Side-chain replacements in a minibinder against a Micromonospora ANTAR domain protein

The target was an ANTAR domain-containing protein from Micromonospora.

Target sequence: MDQATELEWLRERVKGLETALQCSRRELIDVRCRLALIARVAGDLERAKRAPGVAFGAINAALYSEPQSLRQVGRHLSRRPRPIV

Starting binder, a 78-residue minibinder: SPQRRADRAKIRFIRALARGASERVVLEAHREATLAKMAAIEAAIRTAGGDRRERGRRKLRLLRQHLRPIERKLRRLD

All structures and outcomes here were computed, and none was checked by experiment.

R15L with K73I in the binder: probable severe impairment. R15, in the first helix, had formed a salt bridge with target E46, while K73, in the third, had no stable contact. The mutant could not be placed reliably on the target. Both replacements traded a positive charge for a hydrophobic group, and neither could be blamed alone. The starting design remained the baseline.

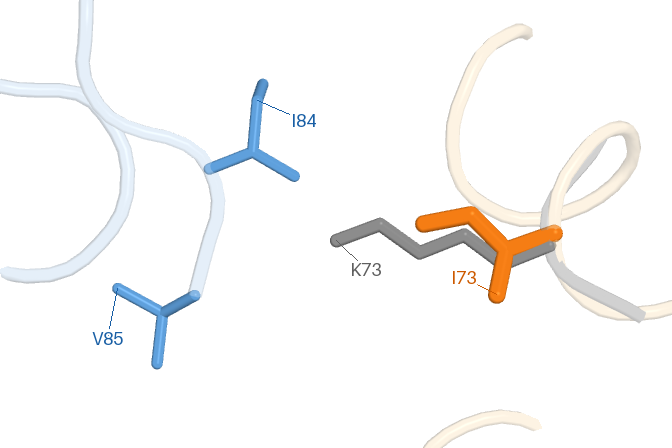
K73I, overlaid on the earlier design's pose near target I84 and V85, with the old side chain gray, the new one orange and target residues blue. Only one of the repeated predictions is pictured each time, with dashes for its possible hydrogen bonds; the text goes by what most predictions agree on, which may be fewer bonds.

With K73D alone, predicted binding went down sharply, and again no dependable complex emerged. Since K73 had no lasting partner on the target, contacts did not explain this. Both replacements at this position removed a positive charge, which may have mattered to the binder's fold or overall electrostatics.

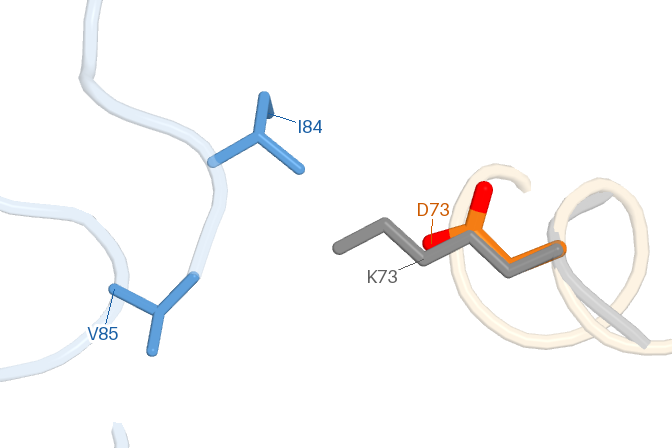
K73D, overlaid on the earlier design's pose near target I84 and V85.

The model said A33M with P69A greatly weakened the interface, leaving the binding arrangement uncertain. A33, in the second helix, had rested against target F56, and P69, in the third, had grazed target Y64. Methionine may have been too long for a space that suited alanine, though it was never tried separately.

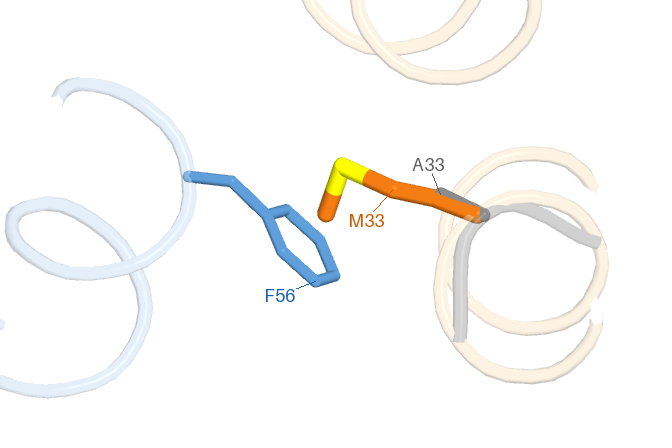
A33M, overlaid on the earlier design's pose beside target F56.

The computed verdict on Q3R with K37S was improved binding. Position 3, near the start of the first helix, had no regular contact before or after, and position 37, in the second helix, brushed target F56 as either lysine or serine. A small residue may have been easier to accommodate beside that ring, but the contacts showed no clear cause. Both replacements entered the baseline.

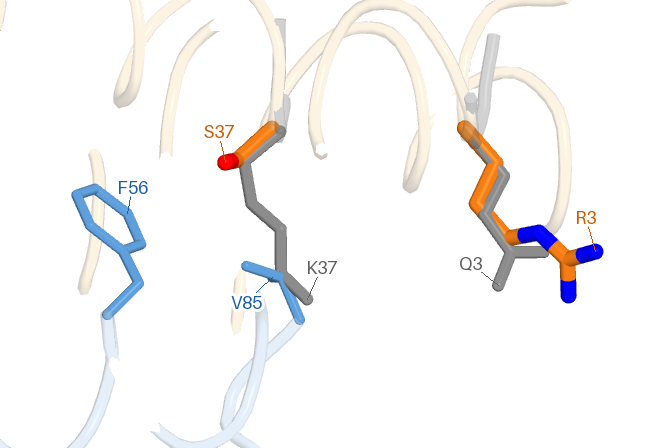
K37S and Q3R, with target F56 and V85.

With K10A and P69I, predicted affinity rose. K10, in the first helix, had lain against target P52, G53 and F56, and alanine kept P52 and F56. Position 69, by now resting on target Y64, stayed there as isoleucine. Binder S37 settled against F56, while binder H66 lost a backbone hydrogen bond to Y64. Removing a charge from a nonpolar patch could have helped, as could relieving the third helix of a proline. Both replacements were carried forward.

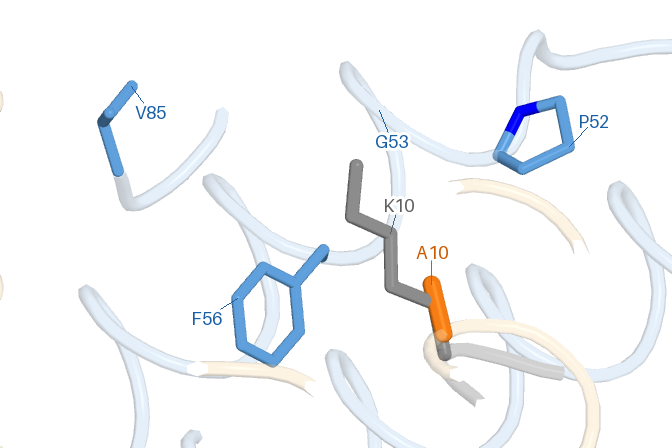
K10A, with target P52, G53, F56 and V85.

R15Q with L63F was predicted to reduce affinity. Glutamine gave up the salt bridge to target E46 and found no other partner. Binder L63, in the third helix, had only skimmed target F56 and N60, whereas phenylalanine sat firmly against F56. That aromatic contact did not bring a net gain, and the pair was dropped.

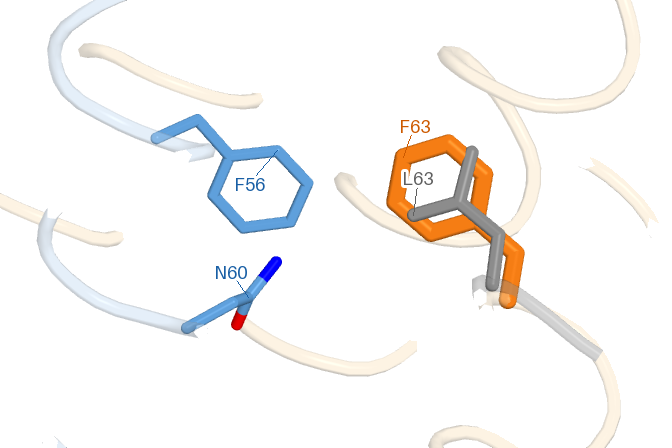
Binder L63F, with target F56 and N60.

E23P with A36F: probable wash. Both positions lay in the second helix, and neither engaged the target consistently before or after. A large hydrophobic side chain presumably had little to offer where it met no target surface. The baseline stood.

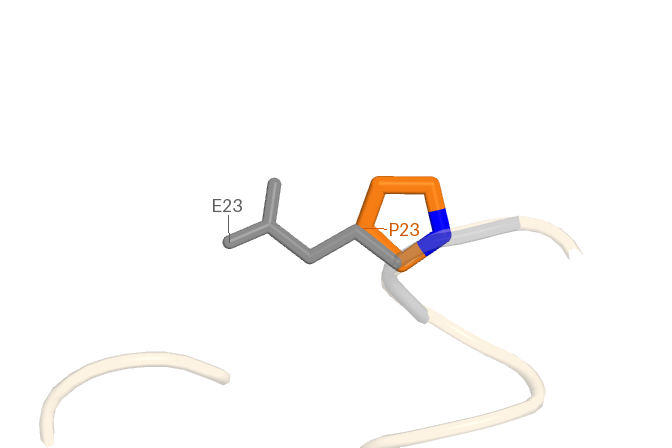
E23P, with no target residue close enough to be drawn.

With I11T, predicted binding stayed put. I11, in the first helix, had leaned on target L45 and P52, and the smaller, more polar threonine reached both only lightly. Close hydrophobic contact here thus seemed dispensable, but there was no gain, so isoleucine stayed.

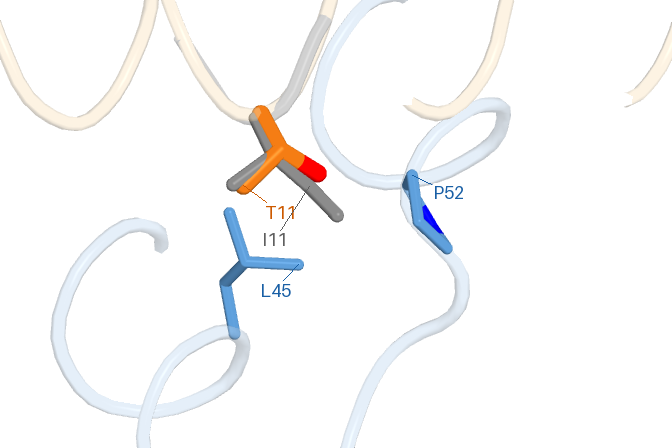
I11T, with target L45 and P52.

The model said L17Q with L63F left the interface about as strong as before. Binder L17, in the first helix, had nestled against target I38, while glutamine made only glancing contact with target I38, I59 and L63. The binder's new F63 again met target F56, and binder S37 lost its contact with that ring. Either both replacements were mild or they offset each other. Neither was kept.

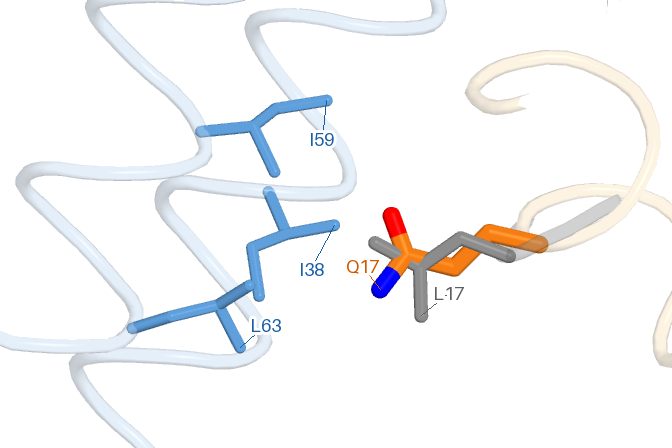
L17Q, with target I38, I59 and L63.

For I11T with R52E, the computed verdict was steady binding. This time threonine held on to target L45 but not P52. Binder position 52, in the third helix, had no persistent contact with either charge. The result reinforced the impression that position 11 was forgiving, and the baseline was unchanged.

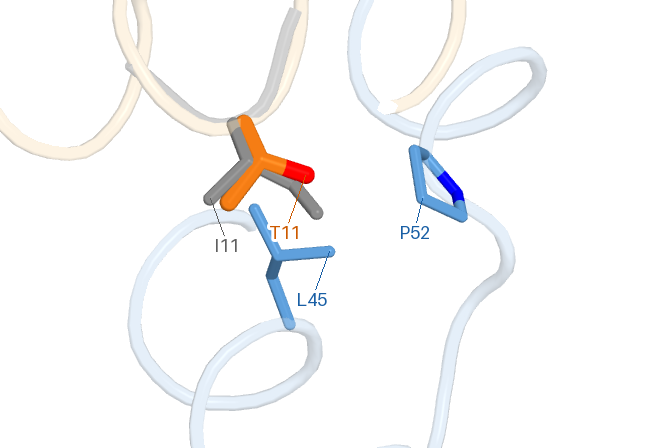
I11T, with target L45 and P52.

With H30L, predicted affinity fell steeply, and the model found no convincing placement. H30, in the second helix, had fitted against target F56 and Y64 while hydrogen bonding to target N60. Histidine offers a flat ring and polar nitrogens together, and leucine offers neither. This single replacement suggested that hydrophobic bulk could not substitute for that combination.

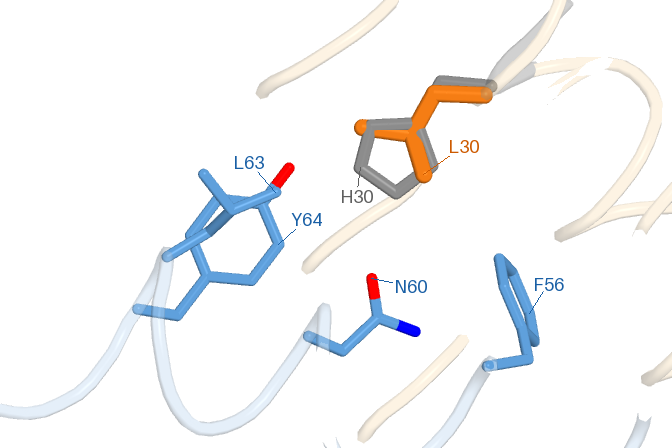
H30L, overlaid on the earlier design's pose among target F56, N60, L63 and Y64.

F13Y with L63M was an affinity-reducing change in the prediction. F13, in the first helix, had lain against target F56 and I59, and tyrosine did the same. Methionine at binder position 63 made fuller contact with F56, and binder L17 additionally reached I59. The contacts gave no reason for the decline, and the pair was set aside.

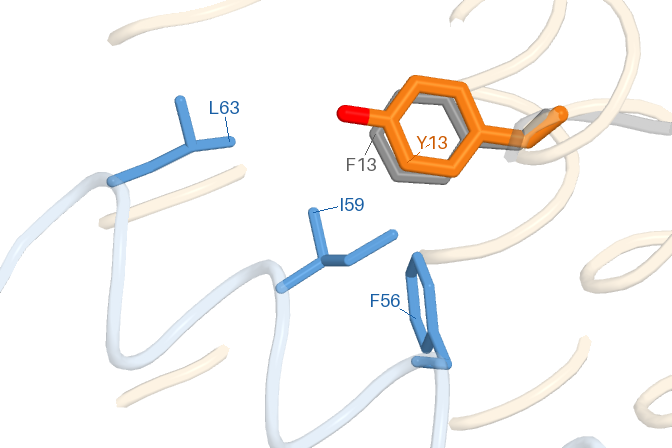
F13Y, with target F56, I59 and L63.

F13Y by itself: probable impairment. The ring still met target F56 and I59, so the added hydroxyl was the likely problem. A polar group in hydrophobic surroundings can lose its hydrogen bonds to water without gaining replacements, or simply crowd its neighbours. This could also have accounted for the previous mutant.

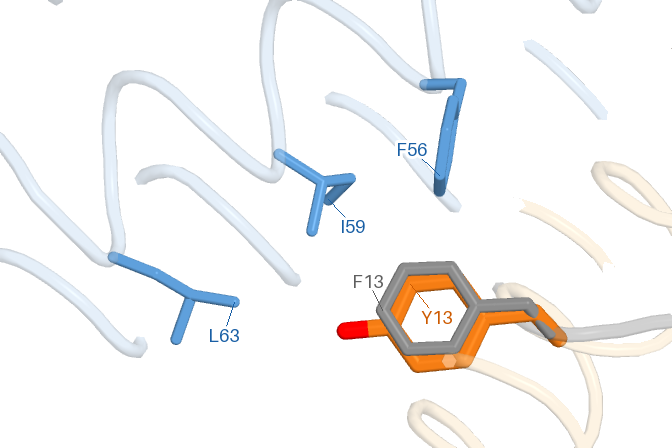
F13Y as a single replacement, with target F56, I59 and L63.

With A10I and F13Y, predicted binding went down. Both positions kept their target partners, P52 and F56 for position 10, and F56 and I59 for position 13. Farther along the helix, binder I11, I14 and L17 lost contact with target L45, A55 and I38, respectively. The bulkier isoleucine may have nudged the helix, but F13Y was unfavorable alone, so A10I had no demonstrated cost of its own.

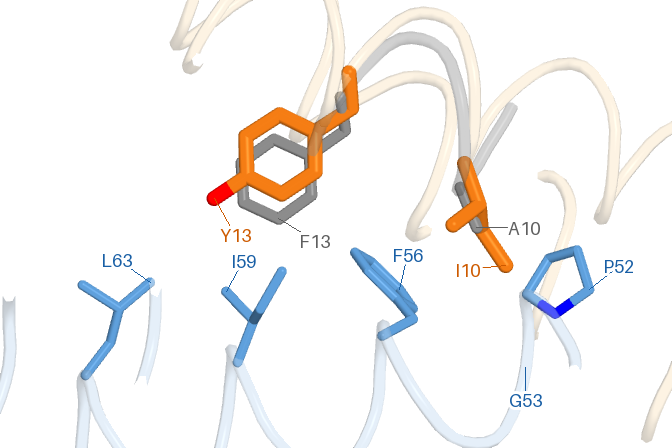
F13Y and A10I, with target P52, G53, F56, I59 and L63.

The model said I14W with S37V weakened the interface drastically, and it produced no trustworthy complex. I14, in the first helix, had filled a hydrophobic site formed by target A42, L45, A55 and I59, and S37 had adjoined target F56. Tryptophan plausibly overfilled the site, although the branched valine might also have crowded F56.

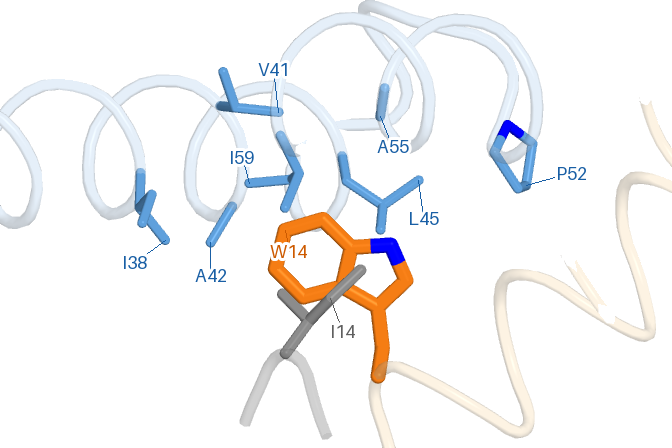
I14W, with target I38, V41, A42, L45, P52, A55 and I59.

The computed verdict on R15P was improved binding. The salt bridge to target E46 disappeared, and proline made no sustained contact. Binder L17 gained target I59, while binder A10 lost F56 and I11 lost L45. Proline usually disturbs a helix, and here it may have reseated the first helix favorably. The earlier leucine and glutamine mutants had also lacked the bridge and fared worse, each with a second replacement, so any benefit may have been particular to proline. R15P joined the baseline.

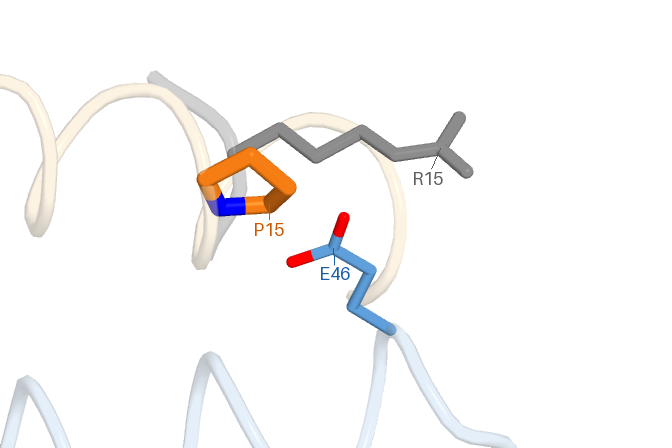
R15P, with target E46.

With D7E and I14G, predicted affinity fell a long way, and the binder's position became uncertain. D7, in the first helix, had sat against target P52, and glutamate lengthened it by one carbon. Glycine removed the side chain that filled the site around target A42, L45, A55 and I59, and it also tends to destabilize helices. Either replacement could have been responsible.

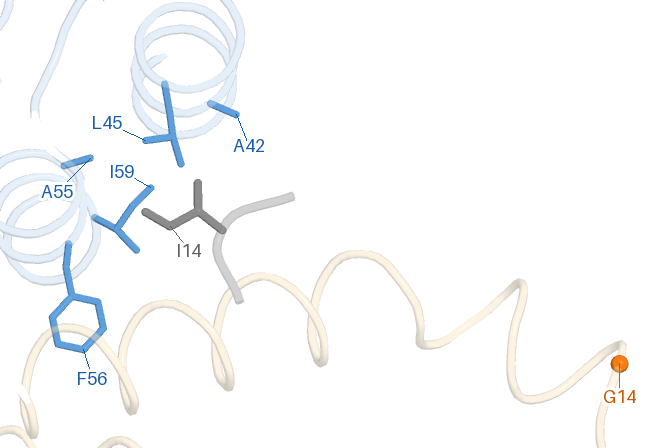
I14G, overlaid on the earlier design's pose among target A42, L45, A55, F56 and I59.

D7M was predicted to reduce affinity severely, again with no reliable binding arrangement. Methionine might have seemed a natural partner for target P52, but both mutants with a longer residue here had fared badly. Aspartate's short reach, perhaps together with its charge, appeared to matter. It followed that I14G could not be assumed to explain the previous result.

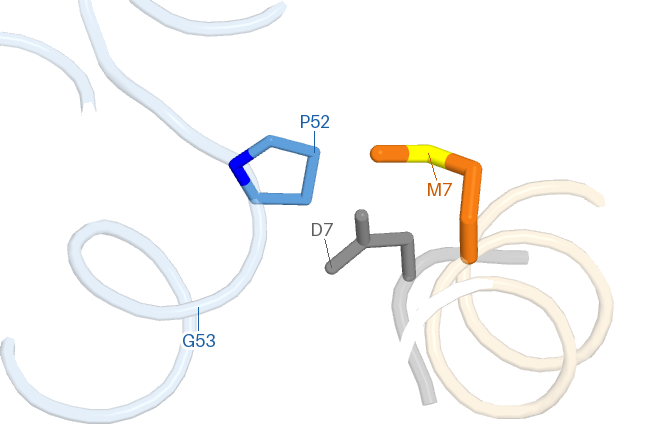
D7M, overlaid on the earlier design's pose near target P52 and G53.

R3A: probable wash. R3 had made only marginal contact with V85, in the target's terminal loop, and alanine made no consistent contact. Arginine's dispensability hinted that K37S had supplied the earlier gain, although that replacement was never isolated. The baseline kept R3.

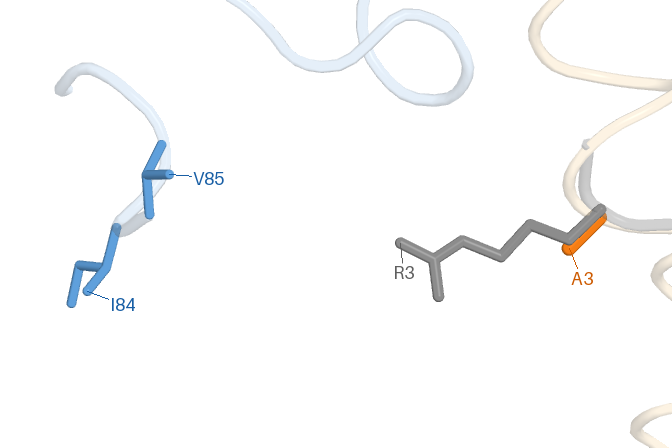
R3A, with target I84 and V85.

The best design carried Q3R, K10A, R15P, K37S and P69I. It was predicted to bind far better than the starting design, and its interface was modelled with confidence.

Final sequence: SPRRRADRAAIRFIPALARGASERVVLEAHREATLASMAAIEAAIRTAGGDRRERGRRKLRLLRQHLRIIERKLRRLD

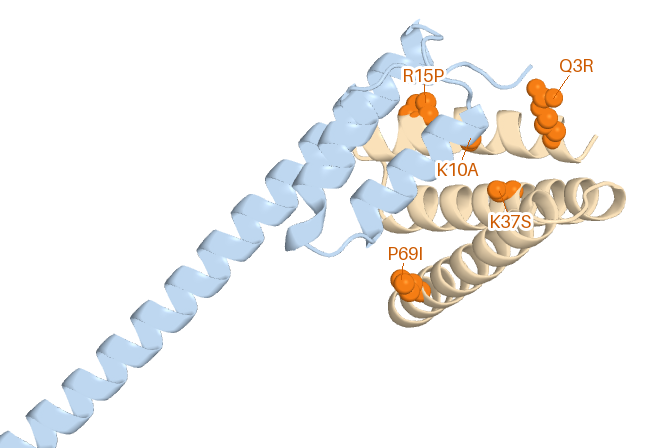
The whole final complex, with the target pale blue, the binder pale orange and side chains that differ from the start as orange spheres.

The predictions favored a binder that covered the target's largely hydrophobic helical surface with closely sized side chains. In the binder's first helix, that meant a short aspartate at 7 beside target P52, phenylalanine at 13 against F56 and I59, and a medium aliphatic residue at 14 among A42, L45, A55 and I59. Binder I11 and L17 added contacts but appeared to tolerate polar residues. Proline at 15 was preferred to the salt bridge with target E46.

Elsewhere, the predictions favored histidine at binder position 30, touching target F56 and Y64 and hydrogen bonding to N60, with binder H66 against N60 and Y64. Small residues at binder positions 10, 33 and 37, and isoleucine at 69 against target Y64, suited the best design, though the evidence came from paired replacements. The clearest things to avoid were a hydroxyl on the ring at 13, leucine at 30, methionine at 7 and aspartate at 73. Large changes of size at 14 were also suspect, and additional contacts alone were no guarantee of better predicted binding.